The target was 2-C-methyl-D-erythritol 4-phosphate cytidylyltransferase from the PVC group.

Target sequence: MFNGHKVGALLLMGGRGERFCSQVPKQFALLGGKPLYRYALHTFLQTGFFDQIVLVCHPDWMEMVRGEEGVCVVEGGATRQKSSFLGVAAFSPMPDFVLIHDAVRPFVTKEIVERNLHAVIAGGAVDTCIPSADTLVFAPGKEKVQSIPNREDFLRGQTPQTFRLSWLLEAQNKAEQEGICNASDDCHLLLNAGFPVSVVRGSEENIKVTVDFDLVIAEALMQNRQISC

Starting nanobody, numbered sequentially along the chain: QVQLQESGGGLVQPGGSLRLSCAASGFTSSIVNMRWYRQAPGEEREFVAFIMIKDDRTNYADSVKGRFTISRDNGKNTLYLQMNSLKPEDTAVYFCVAFVYFGGLSWGQGTQVTVSS

Backbone model:
Amino acid sequence: MFNGHKVGALLLMGGRGERFCSQVPKQFALLGGKPLYRYALHTFLQTGFFDQIVLVCHPDWMEMVRGEEGVCVVEGGATRQKSSFLGVAAFSPMPDFVLIHDAVRPFVTKEIVERNLHAVIAGGAVDTCIPSADTLVFAPGKEKVQSIPNREDFLRGQTPQTFRLSWLLEAQNKAEQEGICNASDDCHLLLNAGFPVSVVRGSEENIKVTVDFDLVIAEALMQNRQISC
Amino acid sequence: QVQLQESGGGLVQPGGSLRLSCAASGFTSSIVNMRWYRQAPGEEREFVAFIMIKDDRTNYADSVKGRFTISRDNGKNTLYLQMNSLKPEDTAVYFCVAFVYFGGLSWGQGTQVTVSS
Repeated sequence: MFNGHKVGALLLMGGRGERFCSQVPKQFALLGGKPLYRYALHTFLQTGFFDQIVLVCHPDWMEMVRGEEGVCVVEGGATRQKSSFLGVAAFSPMPDFVLIHDAVRPFVTKEIVERNLHAVIAGGAVDTCIPSADTLVFAPGKEKVQSIPNREDFLRGQTPQTFRLSWLLEAQNKAEQEGICNASDDCHLLLNAGFPVSVVRGSEENIKVTVDFDLVIAEALMQNRQISC
Repeated sequence: QVQLQESGGGLVQPGGSLRLSCAASGFTSSIVNMRWYRQAPGEEREFVAFIMIKDDRTNYADSVKGRFTISRDNGKNTLYLQMNSLKPEDTAVYFCVAFVYFGGLSWGQGTQVTVSS
């Protein structure tokens, strides 16, 4: 419950997963002795806002999450887009709003969650974004710079992304009917269906752990958060 | 498309039992999960029970836990709701619902259950 609305959280654990300097996918890599996915999960549980939390996990890794308390675990699909749909399908009962988050973003905060939930009630669809600190370059083919756009007109997309459930279902259905099968995020589907998407401020610390170096950064951030909290 | 037809509603005394059935037809291979919802006059539709087709995992509303059982028959594309220890508060129209792969929710027309002395 958030401000009288039923809300669900959907944690996308990733696909089959490329091995990540270890024998397990990156969402299970250890950070401070805990799997990455548990950091976001604990944040969601500690908010007390979510009536339901669904973990979407590749079939090969379901045993790793069996017995996880306070959540419903379901098998994911072949793509992030299918996994998002299958996760939404698992809510029982259906919430009014759903917050979708990547499990490899361990440092989502209650404040980011609150911004998403306030904005989705007002606007129906929300993307978590930050400014780019770096110059953006347009280089089709990746060999020569063709142009340098004004970076002030662009944002870097993160998760969470949060939606009115009826809008998300309509957008997912439209995407399937149009043959869109591997969208990189759910906000793309909402825009394709003609729904407006609002922006809320994310955090530079809300990093996505994708390569081994990102764990070094994550360890440093974890130490800094412990000092600041 | 998926079509849903409920049956088995009726009048029953408090403490009694009923078994609801829901026959699914059409593109039933597209069904991801099935649910029962109910609606009393002048109230919003209320979640009752859920079953996942792939693994038969179930969930229930707190108000019906221990009294109601959702089940299905794979060979007949039929969903069931066994309702035991019925109370006047269970009086409602009961809807069968299918969550369809990239089709969203498909609703049946409902069947009336009345619990009255």

All structures and binding changes were predicted by a computational model rather than measured.

## Mutant 1

Y101L and F102K replaced two CDR3 aromatics that lay against target helix residues F85 and E176, respectively. Predicted binding was essentially unchanged, and the starting nanobody remained the current lead. Both new side chains kept these contacts, suggesting that neither ring was essential.

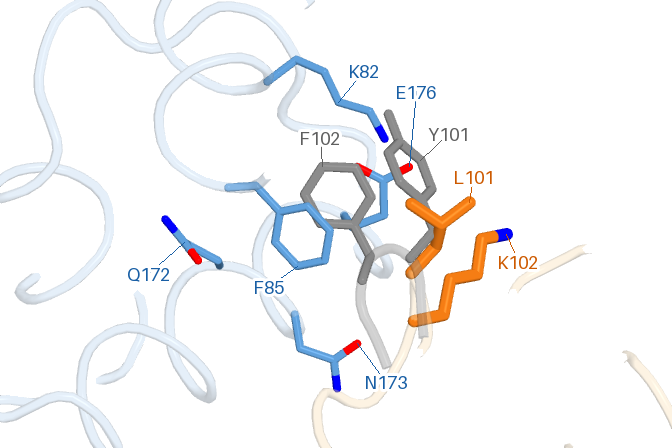
F102K and Y101L near target F85 and E176, with old side chains gray, new ones orange and target residues blue. Throughout, dashed lines are the polar contacts of just the one model drawn; the text follows the consensus of the predictions, so the two can differ.

## Mutant 2

Y101L, beside target F85, was paired with N59D in CDR2, where asparagine hydrogen-bonded to the backbone and side chain of target S92. The pair was predicted to leave binding about the same. D59 kept only the side-chain bond, a loss perhaps offset by L101 reaching target K82 and binder R57 bonding to the target A90 backbone.

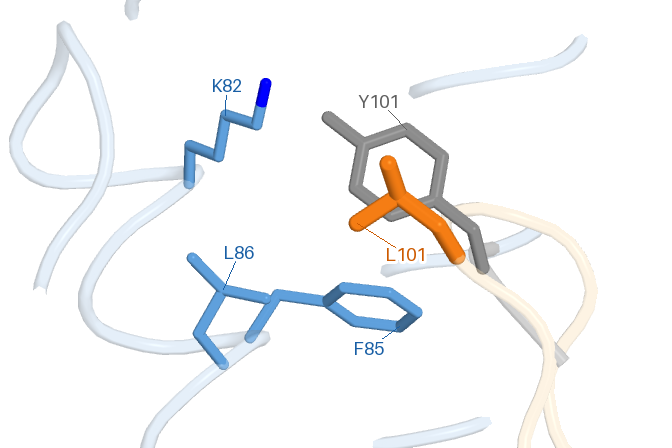
Y101L beside target K82, F85 and L86.

## Mutant 3

F50Y altered a CDR2 ring resting on target S92, and L105W enlarged a CDR3 residue grazing target M94. Together they were predicted to diminish binding sharply. No reliable complex emerged, so crowding by either larger side chain was only a possible explanation.

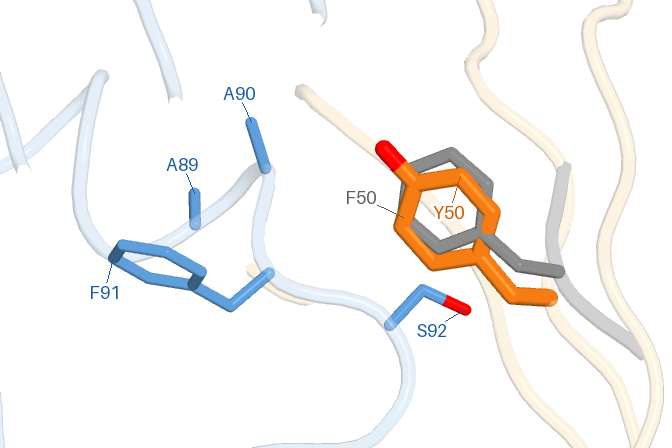
F50Y beside target residues A89 to S92.

## Mutant 4

F50H changed the same ring on target S92, alongside G103L and G104D in CDR3. The G103 backbone had hydrogen-bonded to target N173, whereas G104 had no stable partner. Predicted binding was greatly diminished. The nanobody could not be placed confidently, leaving the cause unresolved.

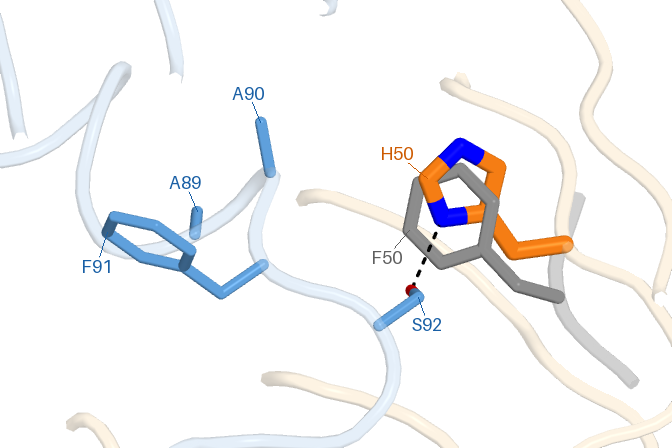
F50H near target A89, A90, F91 and S92.

## Mutant 5

V32T changed a CDR1 residue lightly touching target F85, L86 and A89, while N59D again altered the partner of target S92. The combination was predicted to diminish binding. T32 brushed only A89, and D59 lacked the backbone bond to S92. Threonine may have suited this nonpolar patch poorly, although its effect was not isolated.

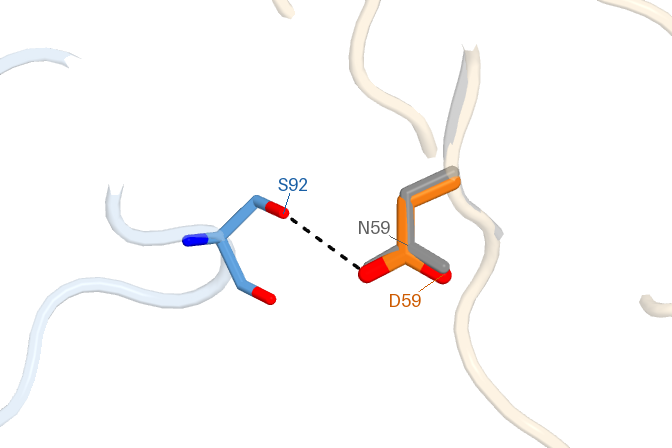
N59D next to target S92.

## Mutant 6

R35N, F50G and Y101F spanned all three CDRs. R35 in CDR1 had hydrogen-bonded to the target backbone at A89 and F91 and contacted M94, while F50 and Y101 met target S92 and F85. The model predicted strongly diminished binding. N35 and G50 only skimmed S92, and binder N59 lost a bond to it. These losses probably outweighed gains such as F101 reaching target K82.

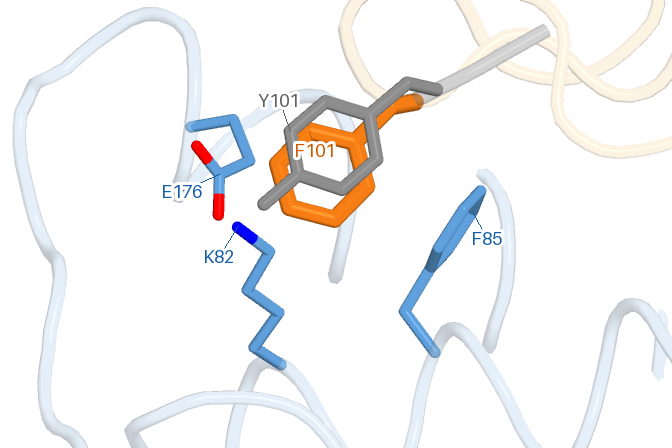
Y101F with target K82, F85 and E176.

## Mutant 7

N33S in CDR1 accompanied V100T and G103P in CDR3. N33 had bonded to the target A89 backbone, V100 had grazed target F85, and the G103 backbone had bonded to target N173. This mutant was predicted to boost binding and became the current lead.

S33 and T100 preserved the earlier contacts, while P103, lacking a backbone NH, only brushed N173. Binder V32 now packed against target L86 and A89, and framework Y37 bonded to the target M94 backbone. A closer fit around serine or a loop stiffened by proline might have helped.

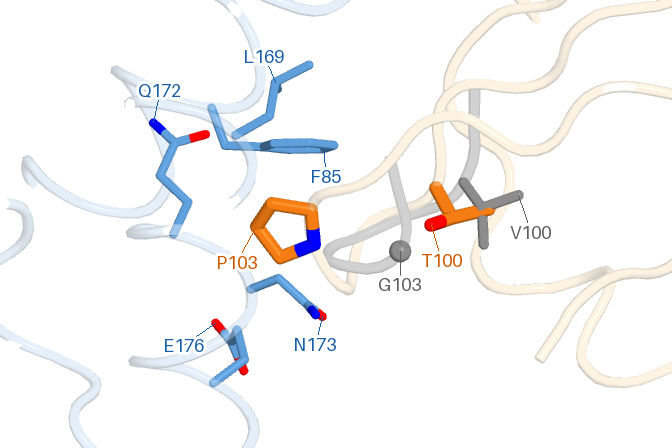
G103P and V100T near target F85, L169 and N173.

## Mutant 8

F50R, R57K and F99Y were introduced together. F50 had contacted target A90 and S92, R57 in CDR2 had bonded to the target V73 backbone, and F99 in CDR3 had nestled among target V88, A89, M94 and L169. Binding was predicted to diminish severely. No dependable pose was found, though adding charge or polarity at the two packing positions was a plausible cause.

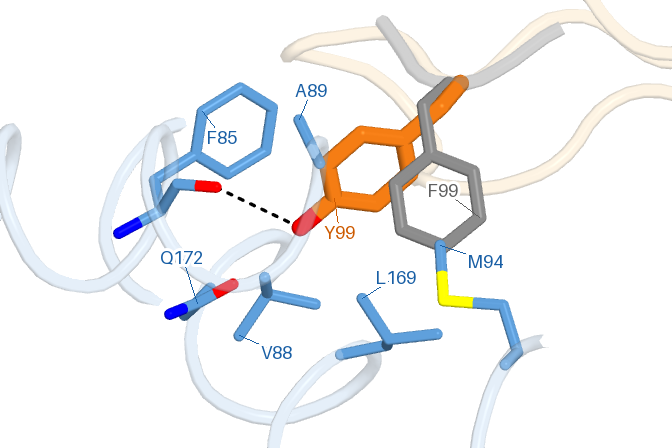
F99Y among target V88, A89, M94 and L169.

## Mutant 9

R57I, P103L and L105S replaced, respectively, the partner of the target V73 backbone, a light contact with target N173, and a leucine lying against target M94 and L169. A large drop in binding was predicted. The binding geometry was uncertain, and the loss of a hydrogen bond, loop rigidity or nonpolar packing could each have contributed.

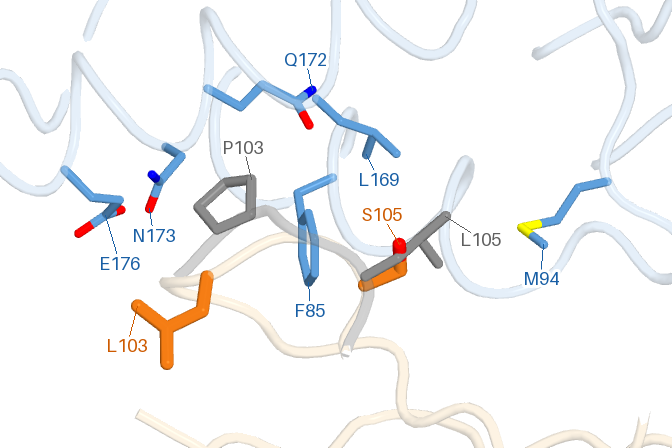
P103L and L105S, overlaid on the current lead's pose, near target M94, L169 and N173.

## Mutant 10

K54S removed a CDR2 lysine salt-bridged to target E75, and G104R added a side chain where CDR3 had no persistent contact. The pair was predicted to boost binding and was carried forward.

S54 had no stable partner, but R104 lay along target F85, L169, Q172 and N173. It hydrogen-bonded to Q172, bonded through its backbone to N173, and formed a salt bridge with target E176. This network probably more than repaid the lost salt bridge.

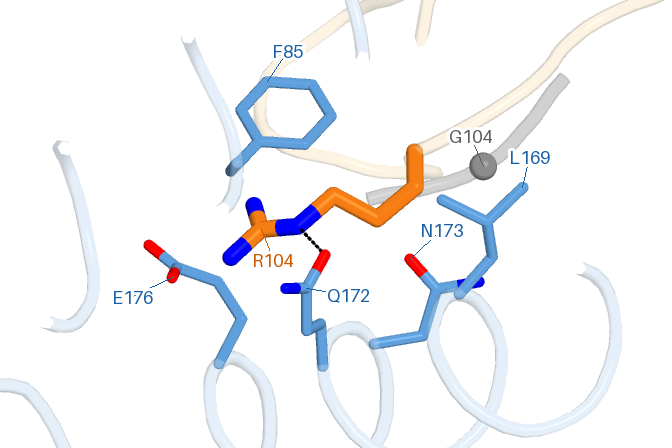
G104R with target F85, L169, Q172, N173 and E176.

## Mutant 11

R35W, F50Y and F99W introduced bulkier side chains. R35 had bonded to the target backbone at A89, F91 and S92, F50 had met target A90 and S92, and F99 had touched target F85, V88, A89, M94 and L169. Modelled binding was drastically diminished. No trustworthy pose resulted, possibly because the rings crowded the site and tryptophan could not reproduce arginine's multiple bonds.

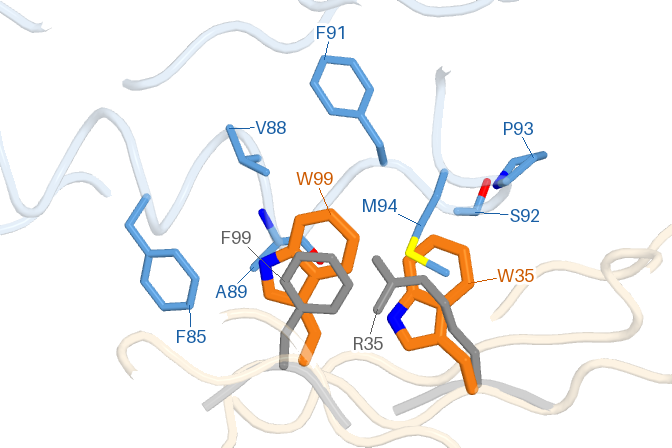
F99W and R35W, overlaid on the current lead's pose, near target F85, A89, F91 and M94.

## Mutant 12

R35T shortened the arginine bonded to target A89, F91 and S92, and F99L trimmed the ring on the target's nonpolar patch around V88. These mutations were predicted to diminish binding greatly. T35 made no lasting contact, whereas L99 kept every partner except V88, pointing to the missing arginine as the likelier cause.

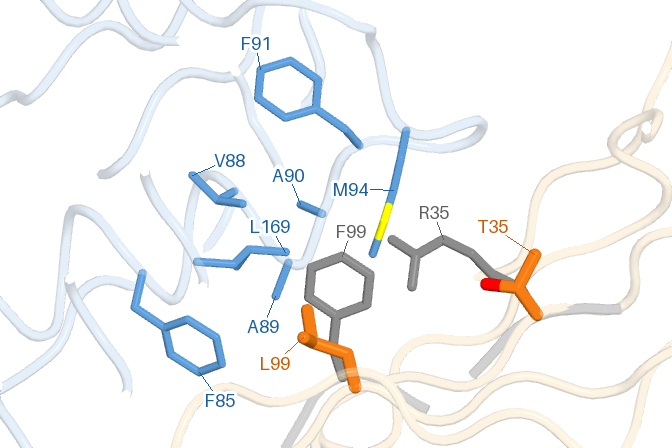
F99L and R35T near target V88, A89, F91 and M94.

## Mutant 13

F102Q replaced a ring against target N173, E176 and Q177, and R104N replaced the arginine spanning target F85, L169, Q172, N173 and E176. Predicted binding fell steeply. Q102 made only a backbone bond to N173, and N104 had no steady partner, consistent with a need for broader contact along this target helix.

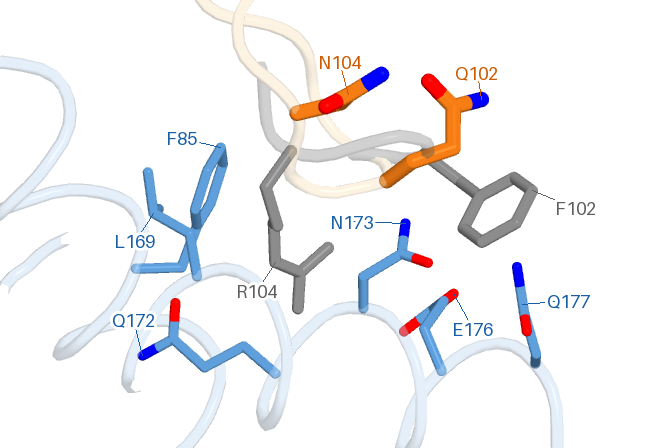
R104N and F102Q beside target Q172, N173, E176 and Q177.

## Mutant 14

F99L, on the target patch around V88, was now combined with F102P, at the ring touching target N173, E176 and Q177. A boost in binding was predicted, making this mutant the current lead.

L99 retained target F85, A89 and L169, and P102 retained E176. Binder Y101 gained a hydrogen bond to E176 and R35 regained target M94, although R104 left F85 and L169. Proline may have favorably reshaped CDR3, but neither mutation was tested alone. The tolerance of leucine further implicated R35T in mutant 12.

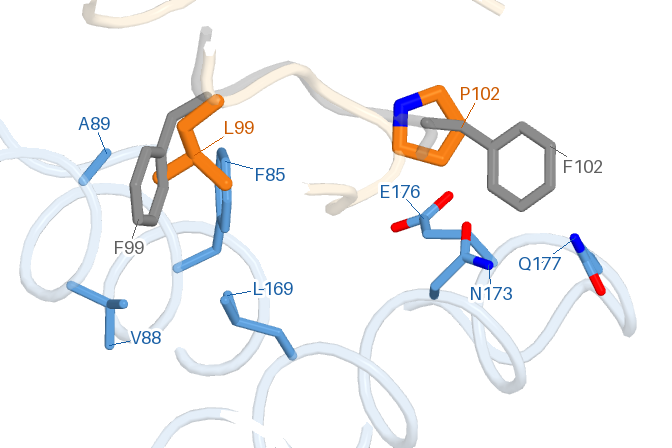
F99L and F102P with target F85, A89, L169 and E176.

## Mutant 15

F50S removed the ring against target A90 and S92, while N59Y replaced a hydrogen-bond partner of S92. The pair was predicted to diminish binding substantially. S50 bonded to S92 and Y59 leaned on it, but binder S33 and R35 each lost a bond to the target backbone. The new polar contact apparently could not compensate.

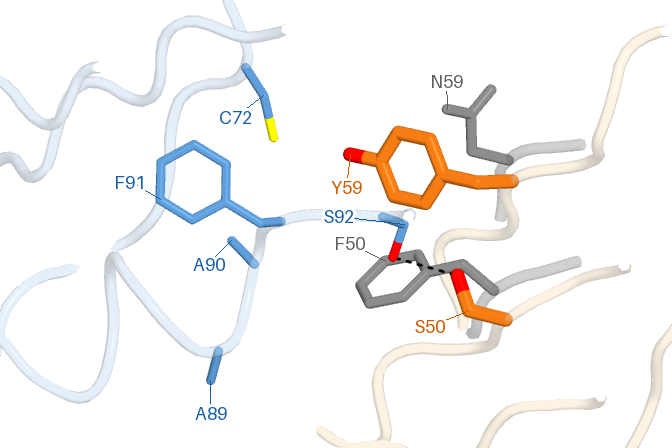
F50S and N59Y near target A90 and S92.

## Mutant 16

Y101D replaced a tyrosine touching target K82 and F85 and hydrogen-bonded to E176, and P102Q changed another E176 contact. Computed binding hardly moved, and the current lead was retained. D101 kept only F85, while Q102 skimmed target Q172, N173 and E176. The contacts did not explain why these losses were tolerated.

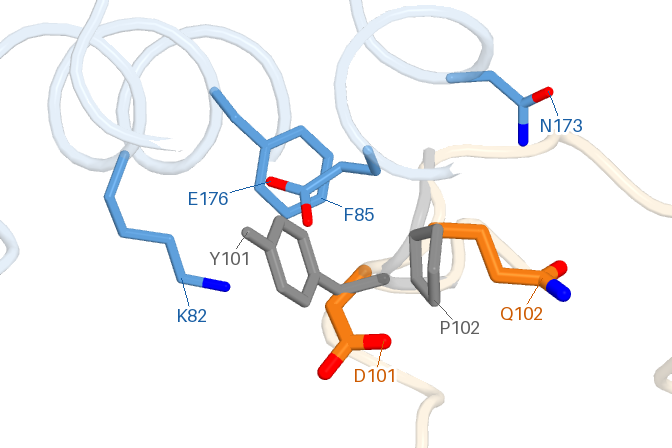
Y101D and P102Q with target K82, F85, N173 and E176.

## Mutant 17

R35H replaced the arginine that bonded to the target backbone and touched M94, while P102T altered a contact with target E176. The mutant was predicted to diminish binding. H35 kept only M94, and binder S33 and R57 also lost their bonds to the target backbone. A new backbone bond from T102 to target N173 seemed insufficient to offset histidine's shorter reach.

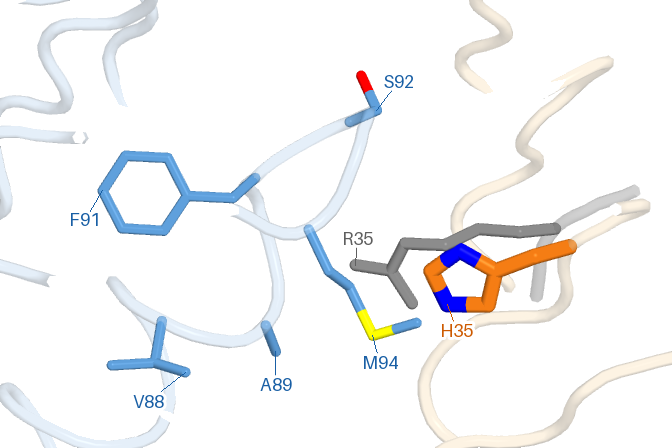
R35H near target A89, F91, S92 and M94.

## Final design and target preferences

Mutant 14 was the best design overall. Its accumulated mutations, N33S, K54S, F99L, V100T, F102P, G103P and G104R, were predicted to boost binding greatly over the start, with a confidently modelled interface.

Final sequence: QVQLQESGGGLVQPGGSLRLSCAASGFTSSIVSMRWYRQAPGEEREFVAFIMISDDRTNYADSVKGRFTISRDNGKNTLYLQMNSLKPEDTAVYFCVALTYPPRLSWGQGTQVTVSS

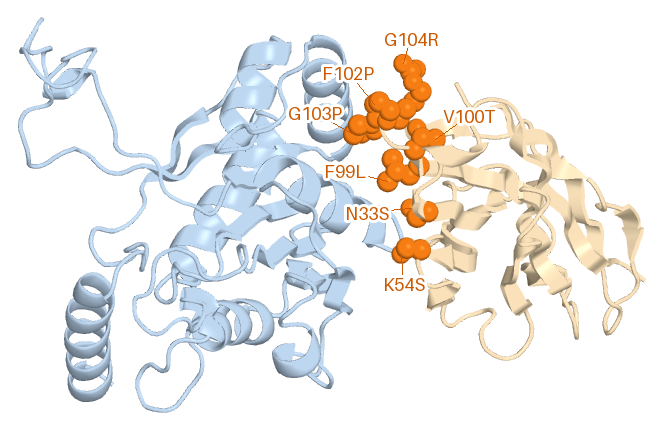
The final complex, with the target pale blue, the binder pale orange and side chains differing from the start as orange spheres.

The predictions favored a binder that gripped the target segment from A89 to M94. Binder R35, supported by S33 and Y37, supplied hydrogen bonds to its backbone, N59 bonded to target S92, and the F47 and F50 rings packed alongside.

On the target's nonpolar surface of F85, A89, M94 and L169, the predictions favored hydrophobic binder residues: V32, leucine or phenylalanine at 99, L105 and W107. Prolines at binder 102 and 103 and arginine at 104 each arrived in an improved mutant near target N173 and E176, although R104 was not among the final design's main contacts. Binder position 101 tolerated varied side chains.

The clearest changes to avoid were replacements of binder R35 or F50. Every mutant carrying one had diminished predicted binding, as did both that altered L105, though always alongside other mutations.